Researcher: The target is the iron donor protein CyaY from Pajaroellobacter abortibovis.

Target sequence: MGRDMESIIYDRRVEDVFRRLDKGLEKVDCSLVDYNREEDVVKMTFRNGKQCVLNTRRAASQIWLAARAKGWHFSYDEASGQWIDGKHGRMELFSTIASIVQEESGLVLQWGE

Starting binder: QSFEEILNKIYDAFDEIFDIIEEAEDKSPETIKKIIKKLVKLLKEAGFDNMSDEDKEYFFKRFSDRIKVFLGDEGFEEFEKLLNQ

Folding the sequences together gives this model.
């Protein structure tokens, strides 16, 4: 049995997420936010040594984010077209990352979308 | 038991343990150490000790930074010590 359409759609949506993260963070002053992506793991390291780590959980069609001893599990919401974590009051993936980055570095991210 | 099956059980262990850490009011070293022991137990039950050296290297490359976010550097050192026992 080959891969199903849900897995293919998930992979495309994750690629879009990584493209948008790269665009928003790749050229930021690395002394404020050191952005590194290898395969499906993203690590943002801040001046104070704290980290924000994102990875995929493909089997659950989720994106996992970790920062400040907290974990978000984002699922794609078909109705809004956004990645949403219901555990923390429907937090959206990109706004959550922007909030973490601003808190840890002072940088105000513009996602360009 | 395939590597993918072990990996899925590892994700389940992280989901359980990191929720416990996030919800814990007491994050004293004593409490964190108890949680680390439980994580190590779950990982060994998932089949960590049956993984090849290559698969164990992949595990640490992929998950060490995430574990440090929840446990801190000292907690990660204790975790690593216990896991390698």
């Amino acid at each position: 049995m080959g891969r199903d359409m849900e897995s293919i759609i998930y992979d495309r949506r994750v690629e879009d997420v990584f493209r948008r993260l790269d665009k928003g963070l790749e050229k930021v002053d690395c002394s404020l936010v050191d952005y590194n992506r290898e395969e499906d793991v993203v690590k943002m390291t801040f001046r104070n040594g704290k980290q924000c780590v994102l990875n995929t959980r493909r089997a659950a069609s989720q994106i996992w984010l970790a920062a400040r001893a907290k974990g978000w599990h984002f699922s794609y919401d078909e109705a809004s077209g956004q990645w949403i974590d219901g555990k923390h009051g429907r937090m959206e993936l990109f706004s959550t990352i922007a909030s973490i980055v601003q808190e840890e570095s002072g940088l105000v991210l513009q996602w360009g979308e | 038991q395939s590597f993918e099956e072990i990996l899925n059980k590892i994700y389940d262990a992280f989901d359980e343990i990191f929720d416990i850490i996030e919800e814990a009011e007491d994050k004293s070293p004593e409490t964190i150490k108890k949680i680390i022991k439980k994580l190590v137990k779950l990982l060994k039950e998932a089949g960590f000790d049956n993984m090849s050296d290559e698969d164990k290297e992949y595990f640490f490359k992929r998950f060490s930074d995430r574990i440090k976010v929840f446990l801190g550097d000292e907690g990660f050192e204790e975790f690593e010590k216990l896991l390698n026992q």

Modeller: Every structure and binding outcome here is predicted, not measured.

Researcher: In which direction do Y to W at position 11 and F to L at position 70 push predicted binding?

Modeller: Downward. On the binder's first helix, W11 still lies against target R57 and W64 but loses tyrosine's hydrogen bond to the target's T56 backbone. On the third helix, the smaller L70 only grazes the patch phenylalanine covered, target A66, A69 and K70. Either loss could matter.

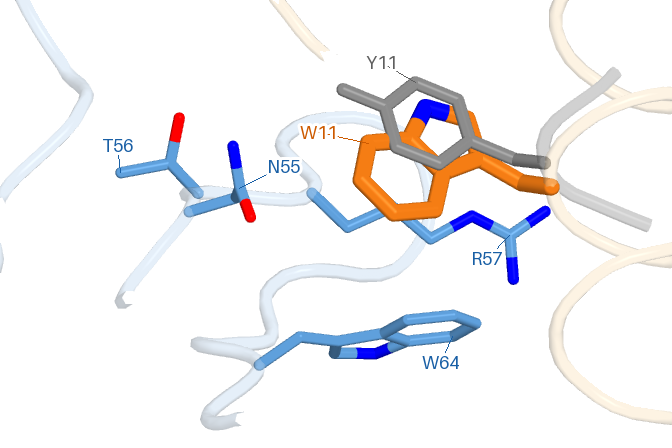
Y to W at position 11 beside target T56, R57 and W64, with the old side chain gray, the new orange and target residues blue. Here and below, any dashes link polar atoms that lie close in one sampled model; the text follows the consensus of the predictions, so the two can differ.

Researcher: True or false: E to Y at position 22 with V to I at position 69 changes predicted binding very little.

Modeller: False; it deteriorates. Y22 rests on target K87 and H88 but cannot keep glutamate's salt bridge to K87. That may outweigh I69 extending valine's contacts to target V53.

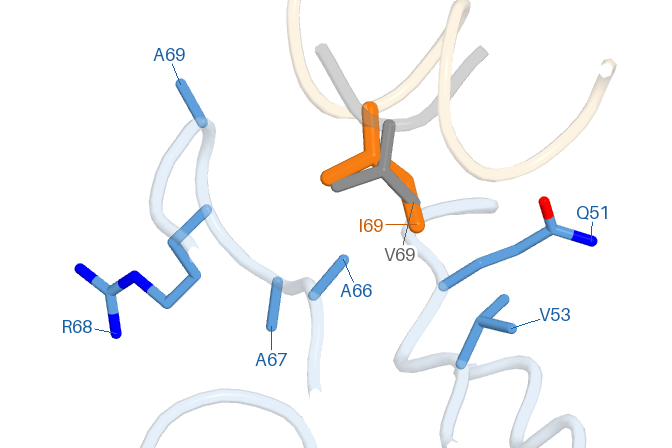
V to I at position 69 near target Q51, V53, A66 and A67.

Researcher: Suppose we introduce D to W at position 12 and K to R at position 61. What happens?

Modeller: Binding would probably weaken. R61 gains a salt bridge to target E39, but W12 gives up aspartate's bridge to target R57 and hardly reaches it.

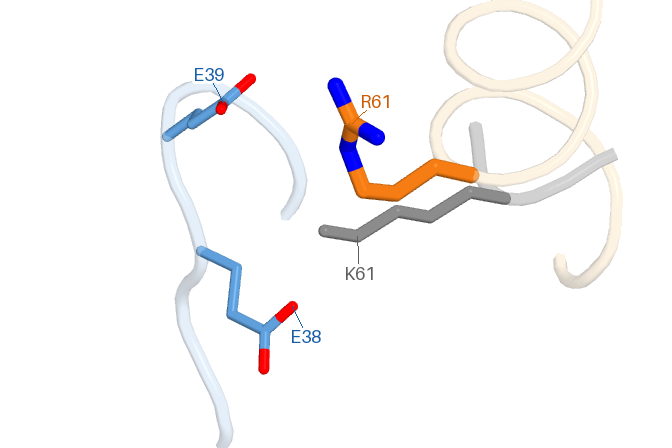
K to R at position 61 near target E38 and E39.

Researcher: Does binding improve with D to W at position 19, R to L at position 66 and V to W at position 69?

Modeller: No, it is predicted to decline sharply, with no reliable pose. The substitutions remove the groups that pair with target K87 and hydrogen bond to target N55, and add bulk where valine fitted. Their effects cannot be separated.

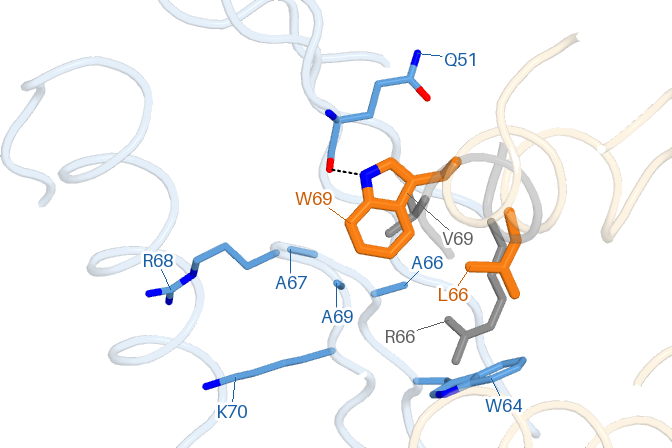
V to W at position 69 and R to L at position 66 near target Q51, W64 and A66.

Researcher: Would N to E at position 8 and D to G at position 65 be expected to raise or lower binding?

Modeller: Raise it, most likely, so this mutant becomes the working design. Asparagine only brushed target R57, whereas E8 forms a salt bridge with it. G65 surrenders aspartate's bridge to target K43, though having no side chain may ease the helix's fit against the target's strands.

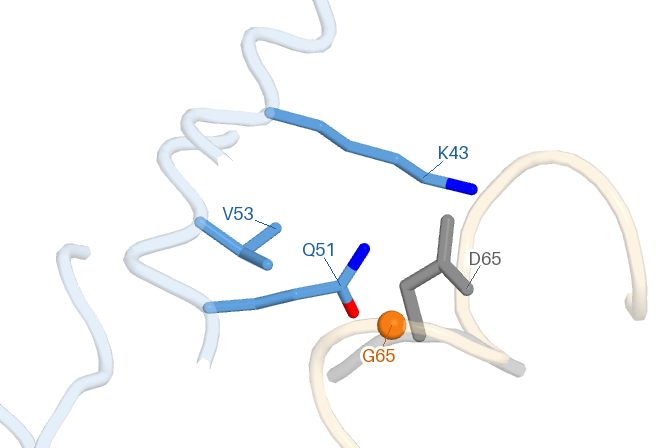
D to G at position 65 opposite target K43, Q51 and V53.

Researcher: Which way do D to Q at position 15 and E to Q at position 22 move predicted binding?

Modeller: Steeply downward. Q15 makes fuller contact with target H73. Neutral Q22 keeps the hydrogen bond to target H88 but loses target K70, G71 and K87, suggesting that glutamate's charge matters.

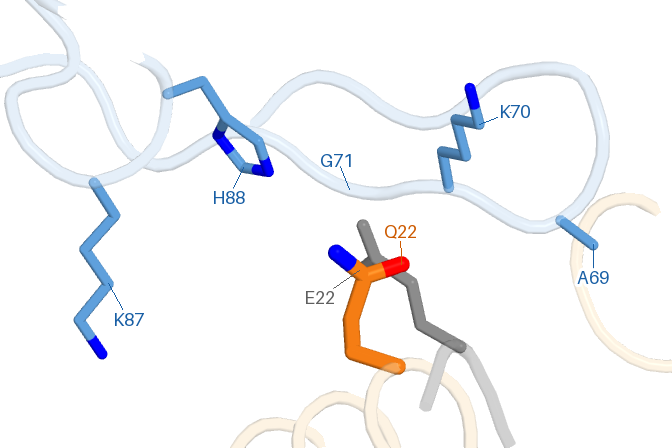
E to Q at position 22 among target K70, G71, K87 and H88.

Researcher: True or false: E to R at position 22, S to T at position 64 and V to I at position 69 leave predicted binding much the same.

Modeller: False; it deteriorates greatly. R22 puts positive charge beside target K87, probably turning attraction into repulsion. I69 again reaches target V53, while T64 has no lasting contact.

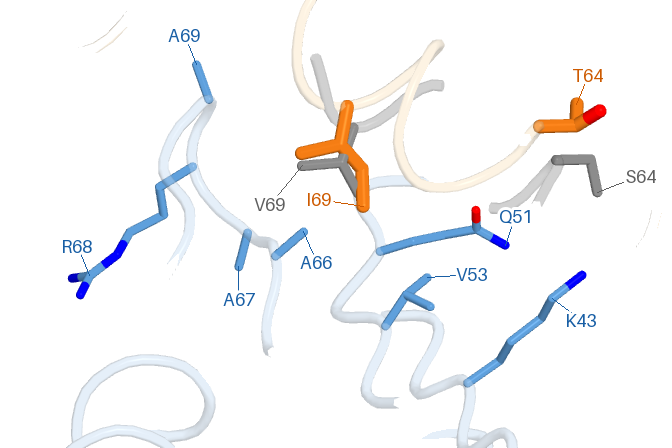
V to I at position 69 and S to T at position 64 near target K43, Q51 and V53.

Researcher: What if we introduce D to A at position 15, E to D at position 23 and S to E at position 64?

Modeller: Binding would likely improve, and all three carry forward. D23 forms a salt bridge with target K87, which the longer glutamate did not. A15, like aspartate, only skims target W64 and H73, and E64 makes no consistent contact. The bridge is a plausible cause, but is not isolated.

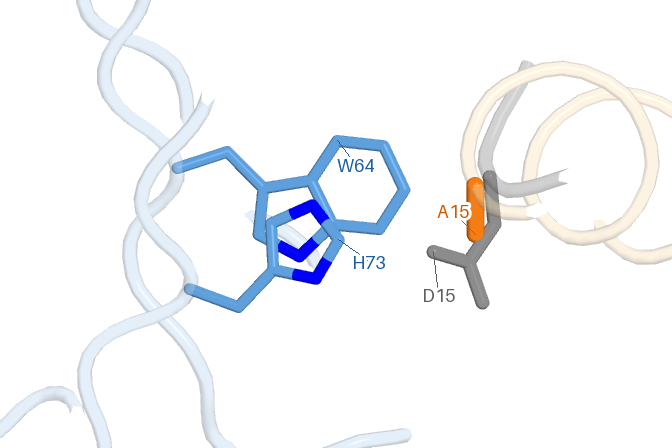
D to A at position 15 beside target W64 and H73.

Researcher: Compared with the working design, is binding better with G to V at position 65 and F to R at position 70?

Modeller: No, predicted binding falls heavily and no dependable pose emerges. Valine may crowd target K43, Q51 and V53, while arginine replaces a nonpolar ring with positive charge near target K70.

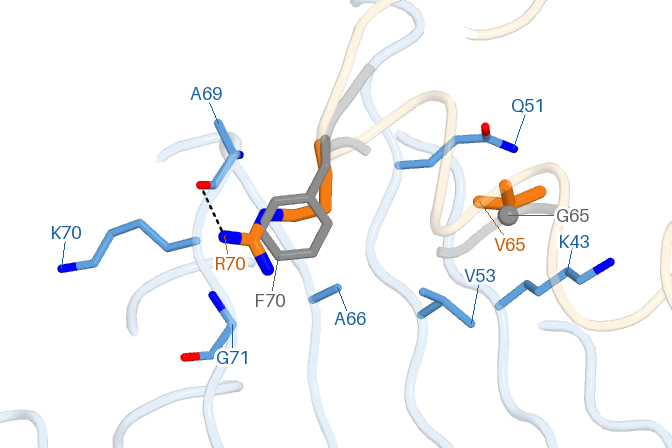
F to R at position 70 and G to V at position 65 near target K43, V53, A66 and K70.

Researcher: Should Y to A at position 11 and R to M at position 66 raise or lower binding?

Modeller: Lower it, most likely. A11 still touches target R57 but loses target W64 and the T56 hydrogen bond. M66 retains contact with target W64 and A66, yet lacks arginine's hydrogen bonds to target N55 and the W64 backbone.

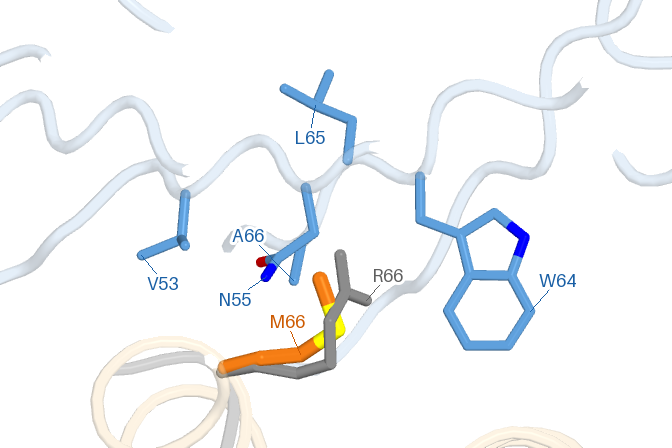
R to M at position 66 beside target N55, W64 and A66.

Researcher: Where do F to V at position 14 and F to R at position 70 send predicted binding?

Modeller: Far downward, without a trustworthy pose. F14 scarcely met target W64, so shrinking it may instead disturb the binder's own packing. R70 again removes the ring from target A66, A69 and K70, making it a recurring suspect.

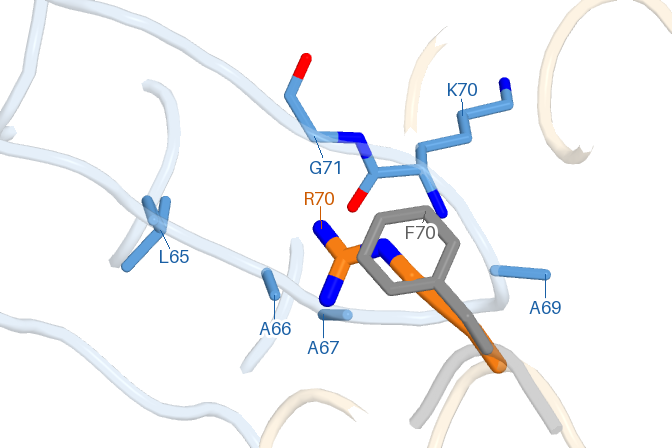
F to R at position 70, overlaid on the working design's pose, near target A66, A69 and K70.

Researcher: True or false: K to R at position 61 with R to T at position 62 has little effect on predicted binding.

Modeller: False; it improves, and both join the working design. R61 forms a salt bridge with target E38, which lysine hardly reached. T62 drops arginine's bonds to target D40 and T56, but its backbone hydrogen bonds to target N55, and binder Y58 now engages D40. Binder Y11 loses its T56 bond and D23 its K87 bridge. R61 appeared earlier in a weaker mutant, so context probably matters.

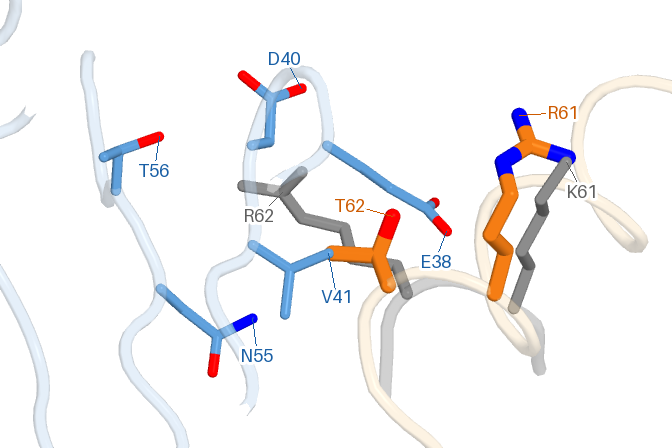
R to T at position 62 and K to R at position 61 near target E38, D40 and N55.

Researcher: Suppose we make F to N at position 63 and V to E at position 69. How does binding respond?

Modeller: It would probably weaken a great deal. N63 loses phenylalanine's contact with target N55. E69 hydrogen bonds to the backbone of target R68 and A69 but abandons target Q51 and A66, where a nonpolar group seems better suited.

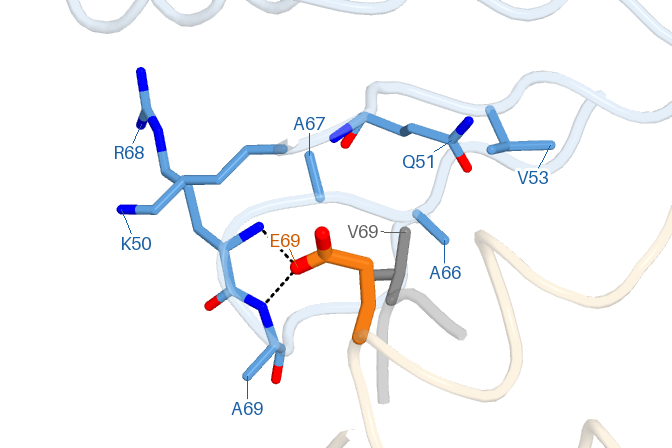
V to E at position 69 near target Q51, A66, R68 and A69.

Researcher: Do A to F at position 15 and G to V at position 65 improve binding?

Modeller: No, a large decline is predicted. Both add contact, F15 with target W64 and H73, and V65 with target K43, Q51 and V53. However, binder Y58 leaves target D40 and binder E8 leaves target A59, so the bulk may shift the helices.

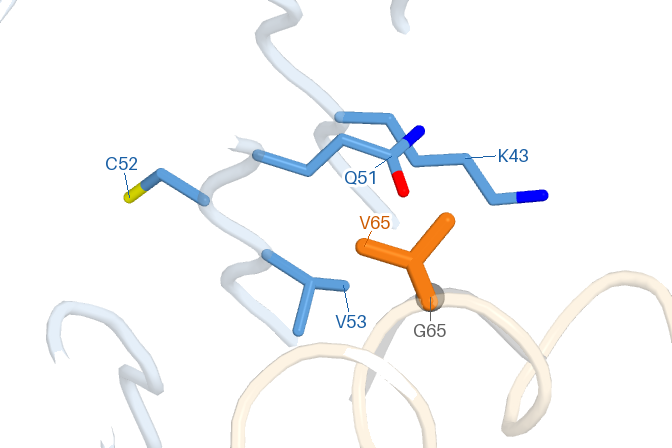
G to V at position 65 against target K43, Q51 and V53.

Researcher: Would you expect R to Q at position 66, V to K at position 69 and F to L at position 70 to raise or lower binding?

Modeller: Lower it drastically, most likely; no convincing pose remains. All three original residues rested on target A66, so these substitutions probably disrupt one shared patch.

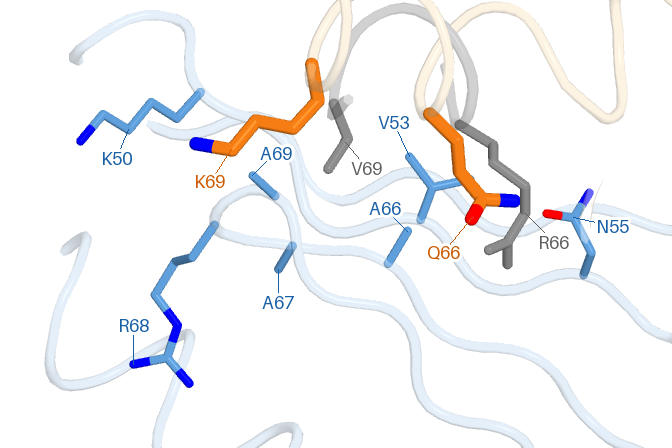
R to Q at position 66 and V to K at position 69, overlaid on the working design's pose, near target N55, A66 and A67.

Researcher: In which direction do Y to L at position 11, D to N at position 12 and F to W at position 63 push predicted binding?

Modeller: Neither way, so the working design stays. L11 loses target W64, and N12 loses the salt bridge to target R57. Perhaps in compensation, W63 reaches W64 as well as target N55, and binder R66 gains hydrogen bonds to target L65 and H73.

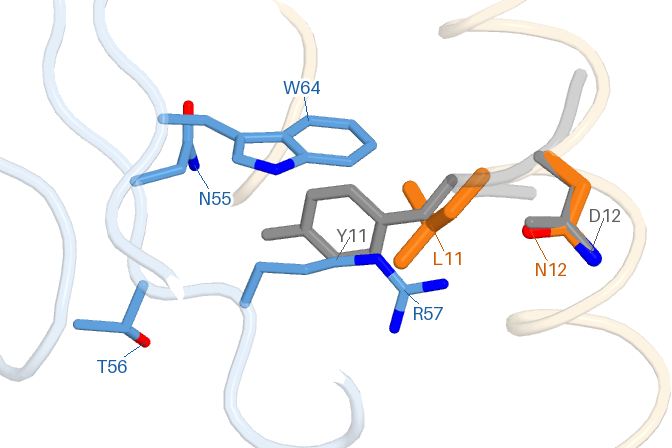
Y to L at position 11 and D to N at position 12 near target R57 and W64.

Researcher: True or false: E to H at position 8, Y to L at position 11 and F to Q at position 63 barely alter predicted binding.

Modeller: False; it deteriorates severely. H8 has a hydrogen bond to target R57 instead of a salt bridge, and Q63 only grazes target N55. L11 keeps target R57 and W64 and was tolerated before, which casts suspicion on the other two.

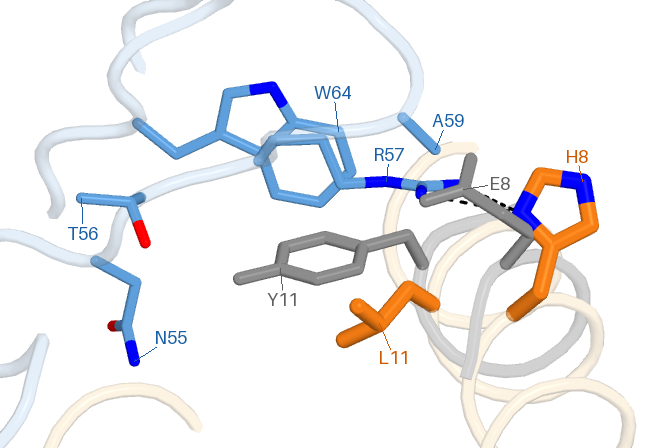
Y to L at position 11 and E to H at position 8 near target R57, A59 and W64.

Researcher: What would happen with R to W at position 61, G to W at position 65 and V to F at position 69?

Modeller: Binding would probably weaken dramatically, with no credible pose. W61 cannot form the salt bridge to target E38, and large rings replacing glycine and valine may hold the helix off the target's strands.

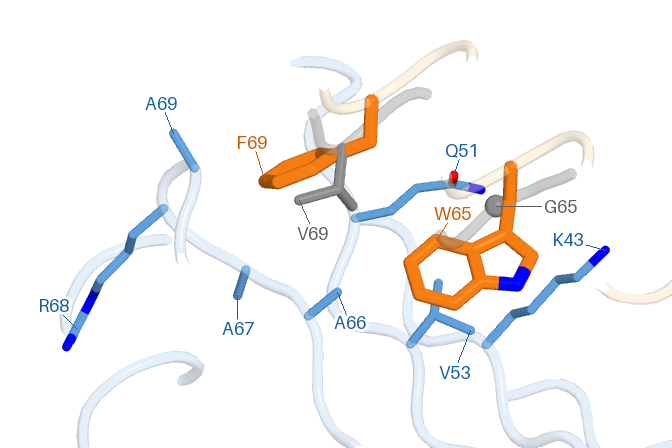
V to F at position 69 and G to W at position 65 near target K43, Q51, V53 and A66.

Researcher: Which design is best overall, and what does this target want?

Modeller: The working design, carrying E8, A15, D23, R61, T62, E64 and G65, has a confidently modelled interface and far better predicted binding than the start.

Its sequence: QSFEEILEKIYDAFAEIFDIIEDAEDKSPETIKKIIKKLVKLLKEAGFDNMSDEDKEYFFRTFEGRIKVFLGDEGFEEFEKLLNQ

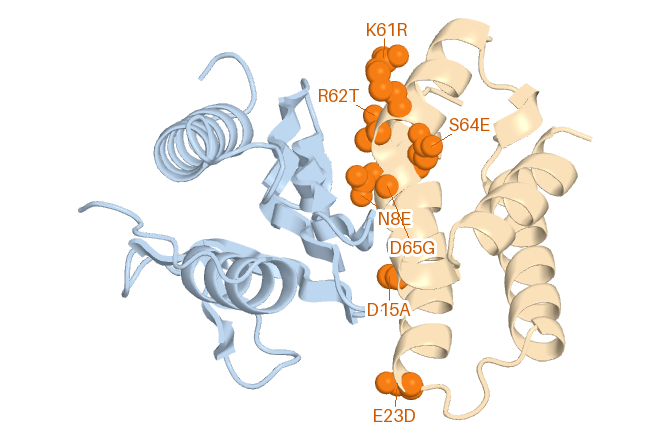
The final complex, with the target pale blue, the binder pale orange and side chains differing from the start as orange spheres.

Modeller: On the first helix, the predictions favor acidic residues at 8 and 12 facing target R57, and at 19 and 22 facing target K87. Binder Y11 covers target R57 and W64, though leucine can be tolerated there.

On the third helix, they favor Y58 and R61 against target D40 and E38, T62 and an aromatic residue at 63 beside target N55, and R66 for hydrogen bonding. Binder V69 and F70 supply nonpolar contact around target A66.

They disfavor removing or reversing the charge at binder position 22, adding bulk at 15, 65 or 69, and placing charge at 69 or 70. Because the substitutions came in groups, each individual preference remains an inference.